The target is a HEAT repeat-containing protein from Halomonas.

Target sequence: MSLQALLNTSVSDAQISLEGMLREHPARAARTAIDLLEVLRKREGASVRRKMAATILRKAAKALEVEA

Starting binder sequence: LSKEEKRLIRRAKRVDRVFQRKFRRLKRRVRRAEKALRRAEKLKGKKRKKGVARARRKLIRLILELIRLGLGFDKQMNRIEKKLKKAKKKRAA

Computed backbone of the complex, before any changes:
Amino acid sequence: MSLQALLNTSVSDAQISLEGMLREHPARAARTAIDLLEVLRKREGASVRRKMAATILRKAAKALEVEA
Amino acid sequence: LSKEEKRLIRRAKRVDRVFQRKFRRLKRRVRRAEKALRRAEKLKGKKRKKGVARARRKLIRLILELIRLGLGFDKQMNRIEKKLKKAKKKRAA
Repeated sequence: MSLQALLNTSVSDAQISLEGMLREHPARAARTAIDLLEVLRKREGASVRRKMAATILRKAAKALEVEA
Repeated sequence: LSKEEKRLIRRAKRVDRVFQRKFRRLKRRVRRAEKALRRAEKLKGKKRKKGVARARRKLIRLILELIRLGLGFDKQMNRIEKKLKKAKKKRAA
């Protein structure tokens, strides 16, 4: 799952994909999380992409905290 | 730029520097945990199962730390940027 594909899908589908990766492929999930954090760091441009990235990360973290 | 705007820009630069330092350190810990997972996957039997489980748990914990760090940074920067927008409007008025 590429960062571009993740950001071009719905927030719910992106969250489910990241959660699935965390269960099955945590190394790939780590890379995806790092890429999403790089989106959050980049402060120029429209905020839509940053807001989407933040929502995906928040929901995935919440799901992981319940399971862990 | 006004005095307030200059202060907010300096604060944003500091927040970004602190974030980058912590982010680099966490990325290194993730890389080490990834290597540990790959090494555990080469083991056999019960040792493989235990090693993979341990490395997986460590990696998940580190991912959570990364996410929390990033969300905290985003919140701080959003706050500073909002104040900077207000300060810019005041100067232009």

All structures and binding effects described here are predicted by computer, not measured in a laboratory.

## Mutant 1: L59F

The binder's L59, in its second helix, rests on target P26 and A27. How does L59F alter the interaction?

Prediction: The interaction is enhanced, and this becomes the best design so far. F59 keeps both contacts and adds target A30, while binder V30 gains target A30 and I34. The larger ring probably covers this patch of small nonpolar residues more fully.

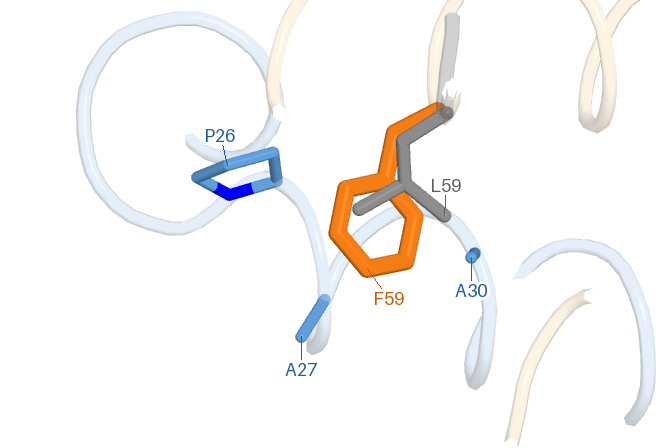
L59F beside target P26, A27 and A30, with the old side chain gray, the new one orange and target residues blue. The close-ups each come from a single predicted structure, whose polar contacts are dashed; the description keeps to bonds found in a majority of the models.

## Mutant 2: K49R

Binder K49, in the second helix, has no lasting contact with the target. Is K49R a mutation you would regret ordering?

Prediction: Not really; modelled binding is about the same, and the mutation is not kept. Arginine preserves the positive charge and likewise finds no steady partner.

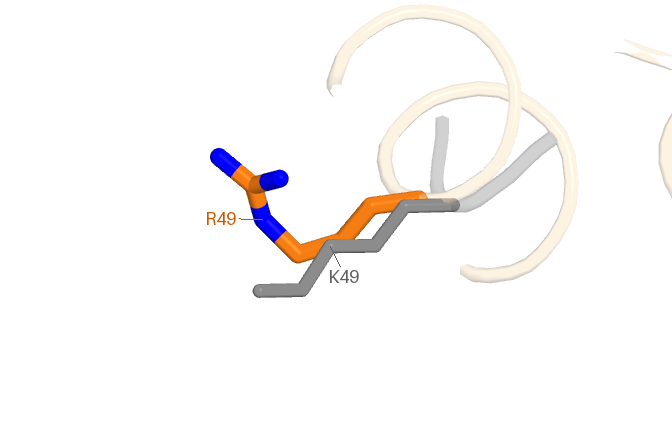
K49R, with no target residue close enough to draw.

## Mutant 3: L71R and M77L

In the second helix, binder L71 lies against target A54, L57 and R58, and M77 against target R43. Will the target be held less tightly after L71R and M77L?

Prediction: Yes, far less tightly, so both are dropped. No reliable bound arrangement emerges. A positive charge beside target R58 could be unfavorable, but M77L may also contribute.

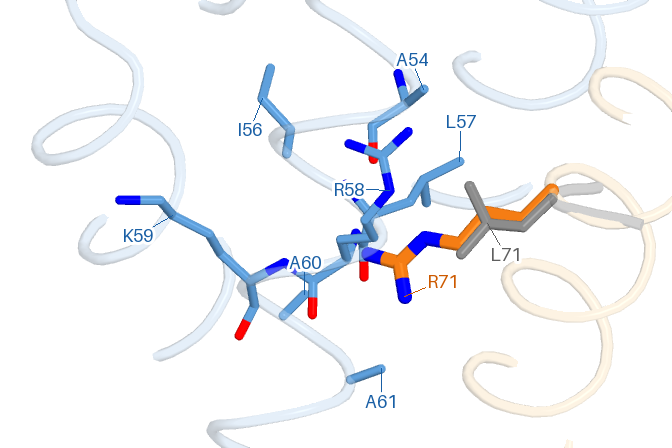
L71R laid onto the earlier design's pose, near target A54, L57, R58 and A61.

## Mutant 4: I67L

Binder I67, in the second helix, touches target L57, A60 and A61. Weaker or stronger: the binder with I67L?

Prediction: Much weaker, and I67 stays. Leucine keeps target A60 and A61 but loses L57. The two side chains are the same size and branch differently, so shape may matter here.

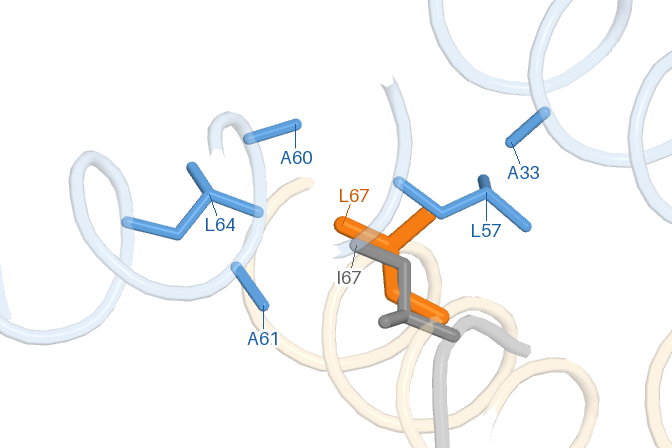
I67L among target A33, L57, A60, A61 and L64.

## Mutant 5: E34G and I67V

Binder E34, in the first helix, grazes target A27, while I67 meets target L57, A60 and A61. Do E34G and I67V cost us anything?

Prediction: Yes, much of the expected binding is lost, and neither is kept. G34 has no steady contact, V67 retains only target L57, and binder F23 loses target I34 and E38. Valine may fill too little space, or glycine may destabilize its helix.

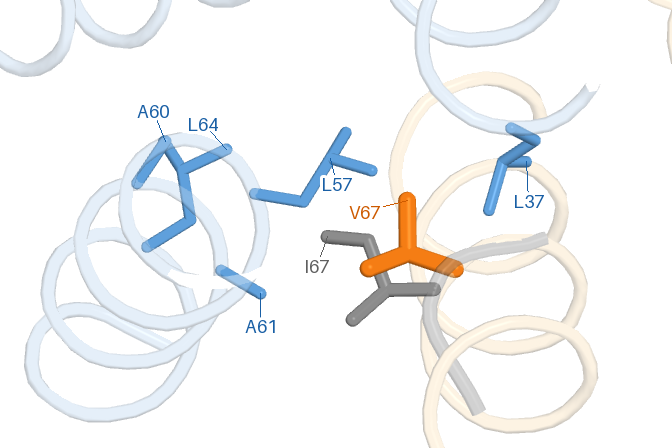
I67V among target L37, L57, A60, A61 and L64.

## Mutant 6: F19H and F73Y

Binder F19, in the first helix, touches target L37 and R41; F73, in the second, touches target R41 and R43. Could F19H and F73Y loosen the grip?

Prediction: Yes, the modelled grip loosens greatly, and both are discarded. The binder shifts, and each new ring keeps only target R41. Either more polar ring may be less suited to lying against leucine or the carbon chain of arginine.

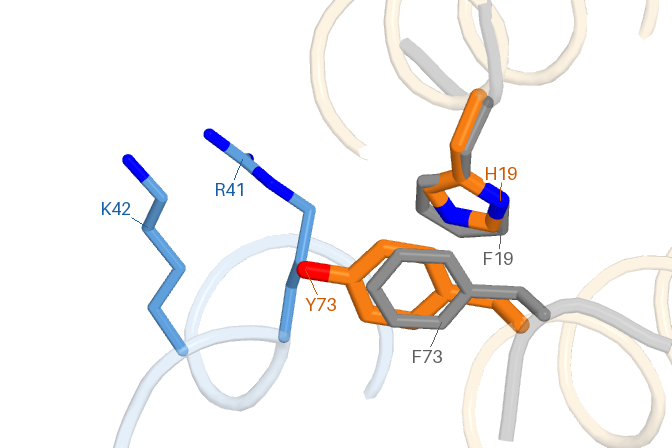
F73Y and F19H near target R41 and K42, with the old binder laid onto the new pose.

## Mutant 7: L71W

Binder L71 sits against target A54, L57 and R58. What does L71W do to the interaction?

Prediction: It is greatly diminished, so L71 stays. Tryptophan touches only target R58, and binder E81 no longer lies against target R43. The double ring is probably too bulky for the space leucine occupies.

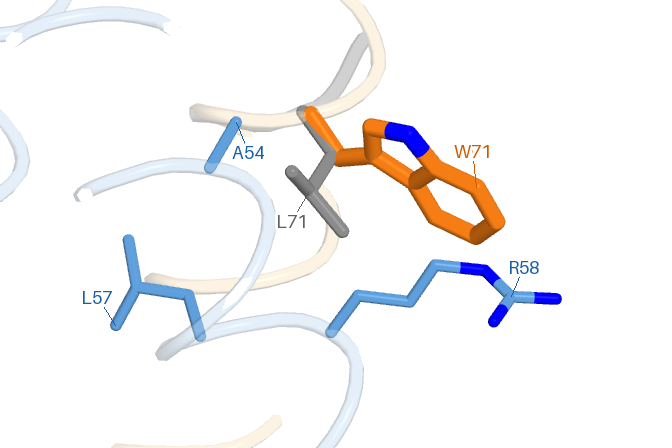
L71W beside target A54, L57 and R58.

## Mutant 8: V30F and L69R

Binder V30, in the first helix, contacts target A30 and I34; L69, in the second, just brushes target L37. Would you regret ordering V30F with L69R?

Prediction: Probably; computed binding is far worse, and neither is kept. F30 adds target R31, but R69 has no steady partner, and binder F19 and F23 both lose target L37. Either the added bulk or the new charge could disturb that packing.

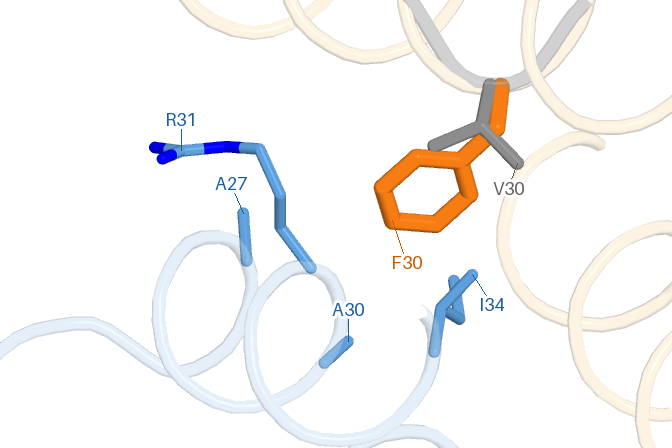
V30F near target A27, A30, R31 and I34, with the old binder laid onto the new pose.

## Mutant 9: F23L and M77I

Binder F23, in the first helix, spans target I34, L37 and E38, and M77 leans on target R43. Is the target bound less tightly after F23L and M77I?

Prediction: Yes, less tightly, and both are dropped. L23 only skims target L37 and E38. I77 still meets target R43, but binder E81 stops packing against it. The loss could arise at either site.

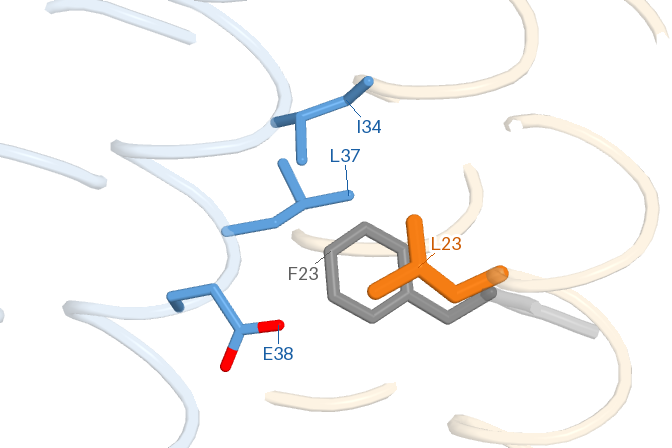
F23L beside target I34, L37 and E38.

## Mutant 10: F23W and F59L

Binder F23 covers target I34, L37 and E38, and F59 covers target P26, A27 and A30. Weaker or stronger with F23W and F59L?

Prediction: Neither, so the best design so far stands. W23 keeps only target L37, and L59 loses target A30. Binder R56 gains contact with target P26 and a hydrogen bond to the backbone of target E24, which may offset the losses.

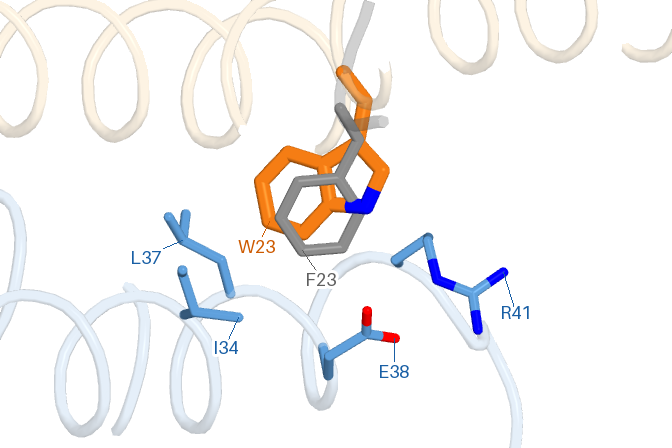
F23W beside target I34, L37, E38 and R41.

## Mutant 11: L69F

Binder L69 makes only glancing contact with target L37. Does L69F cost any binding?

Prediction: Yes, some modelled binding is lost, and L69 stays. The ring finds no steady target contact, while binder F19, F23 and V30 each lose one. The larger side chain may act indirectly, by displacing the first helix.

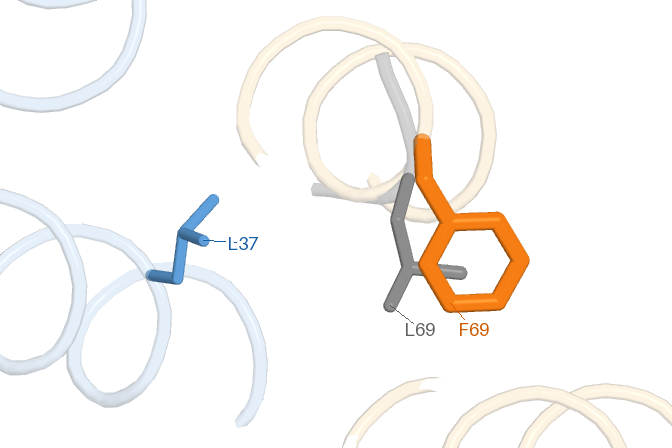
L69F near target L37.

## Mutant 12: Q20I and F23L

Binder Q20, in the first helix, lies along target R41, and F23 against target I34, L37 and E38. Could Q20I and F23L cost the binder some grip?

Prediction: No, the expected grip stays about as before; the pair is not adopted. I20 keeps target R41, and L23 again makes only light contact. Since F23L also appears in mutant 9, either M77I does the harm there or Q20I compensates here.

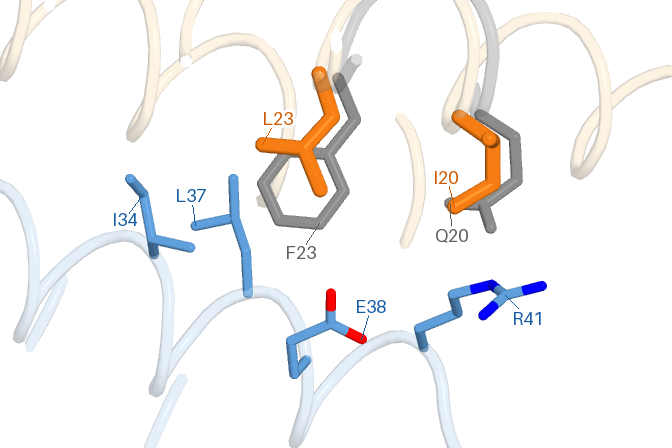
F23L and Q20I near target I34, L37, E38 and R41.

## Mutant 13: F59V and E81F

Binder F59 rests on target P26, A27 and A30, and E81, in the second helix, forms a salt bridge with target R43. How do F59V and E81F change the interaction?

Prediction: It is greatly diminished, and both are dropped. V59 reaches only target P26, and F81 touches target R43 but cannot pair with its charge. Reduced nonpolar coverage and the missing salt bridge are both plausible causes.

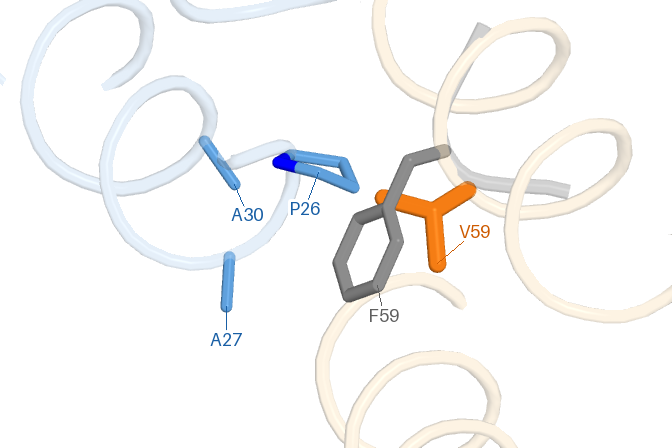
F59V beside target P26, A27 and A30.

## Mutant 14: F23Y and R56E

Binder F23 contacts target I34, L37 and E38, while R56, in the second helix, grazes target L22 and R23. Would F23Y with R56E be an order to regret?

Prediction: Probably; computed binding gets worse, so neither is kept. Y23 hydrogen-bonds to target E38 and reaches R41 but leaves I34, and E56 only brushes target R23. Binder D16 loses its salt bridge to target R41, so the new bond may not repay what is lost.

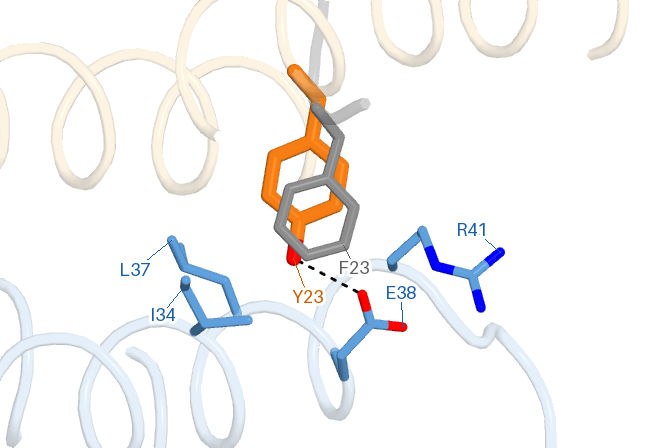
F23Y beside target I34, L37, E38 and R41.

## Mutant 15: L71W and D74L

Binder L71 meets target A54, L57 and R58; nearby D74 touches target L40 and forms a salt bridge with R43. Will the target be held less tightly after L71W and D74L?

Prediction: Yes, far less tightly, and both are discarded. The binder has no dependable modelled position. L71W is already damaging alone, so the cost of removing the D74 charge cannot be separated out.

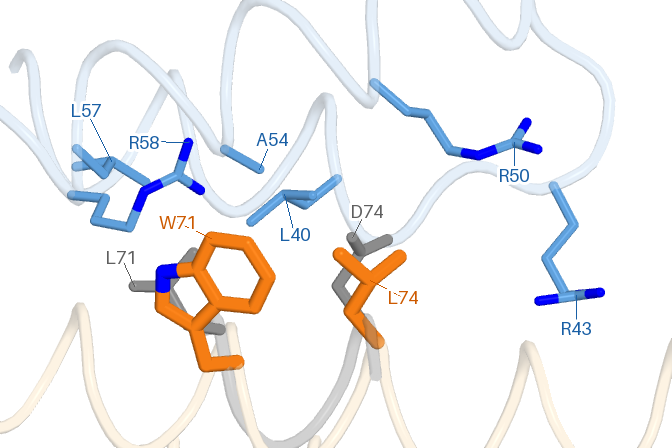
L71W and D74L near target L40, R43, R50, A54, L57 and R58.

## Mutant 16: I67K

Binder I67 nestles against target L57, A60 and A61. Weaker or stronger: the binder with I67K?

Prediction: Neither, and I67 stays. Lysine keeps only target L57, while binder Q20 gains a hydrogen bond to target R41 and binder E34 a salt bridge to target R31. These may compensate, but the contacts do not clearly explain why lysine is tolerated when leucine is not.

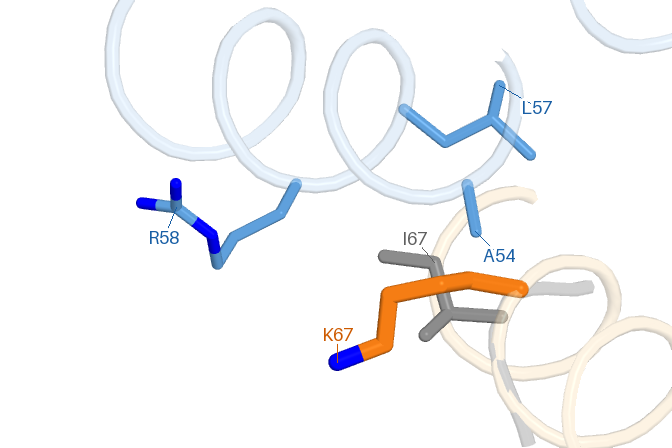
I67K near target A54, L57 and R58, with the old binder laid onto the new pose.

## Mutant 17: Q20L and I63T

Binder Q20 lies along target R41, and I63, in the second helix, touches target A29, A30 and L64. Do Q20L and I63T cost us anything?

Prediction: No, modelled binding improves, and this becomes the best design so far. L20 stays on target R41. T63 touches target L22 and A29 and hydrogen-bonds to the backbone of target A30, while binder E34 gains a salt bridge to target R31. Leucine may suit arginine's carbon chain, and threonine offers both packing and a hydroxyl, but neither mutation is tested alone.

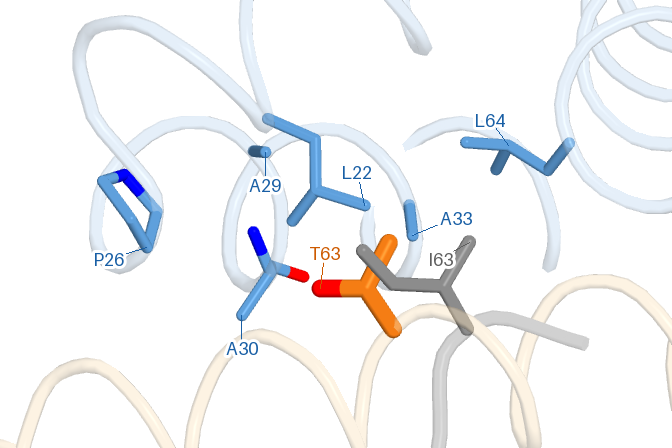
I63T among target L22, P26, A29, A30, A33 and L64.

## What this target wants

The best design overall carries Q20L, L59F and I63T. It is predicted to bind far better than the starting binder, with a confidently modelled interface.

Final binder sequence: LSKEEKRLIRRAKRVDRVFLRKFRRLKRRVRRAEKALRRAEKLKGKKRKKGVARARRKFIRLTLELIRLGLGFDKQMNRIEKKLKKAKKKRAA

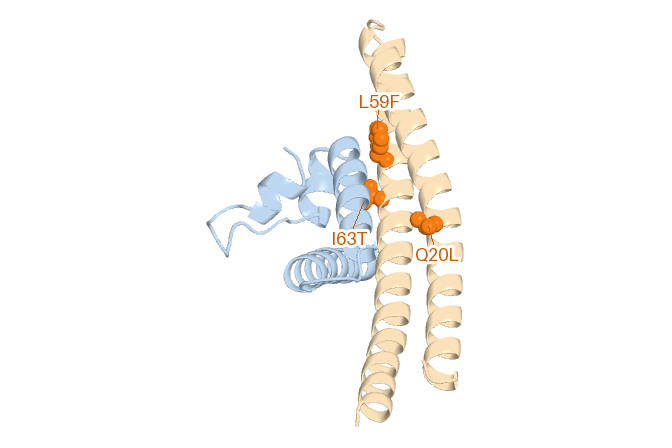
The final complex, with the target pale blue, the binder pale orange and side chains that differ from the start as orange spheres.

The predictions favor close nonpolar packing along the target's helices. Binder F59 covers target P26, A27 and A30, and is the only improvement isolated in a single mutant. Binder F19, F23, V30 and L66 together cover the stretch around target I34 and L37, with some tolerance at position 23. Binder I67 and L71 meet the region around target L57. T63, with its backbone hydrogen bond, and L20, against target R41, are favored as a pair.

Around this packing, the modelled interface pairs opposite charges: binder D16 with target R41, binder K27 with target E38, binder E34 with target R31, and binder D74 and E81 with target R43. None of these binder residues is mutated alone, so their individual worth is uncertain.

The predictions argue against tryptophan at binder position 71, phenylalanine at 69 and leucine at 67, although lysine at 67 is tolerated. Evidence from paired mutations also suggests caution with arginine at 71, valine at 59 or 67, more polar rings at 19 and 73, and removing the acidic side chains that face target R43.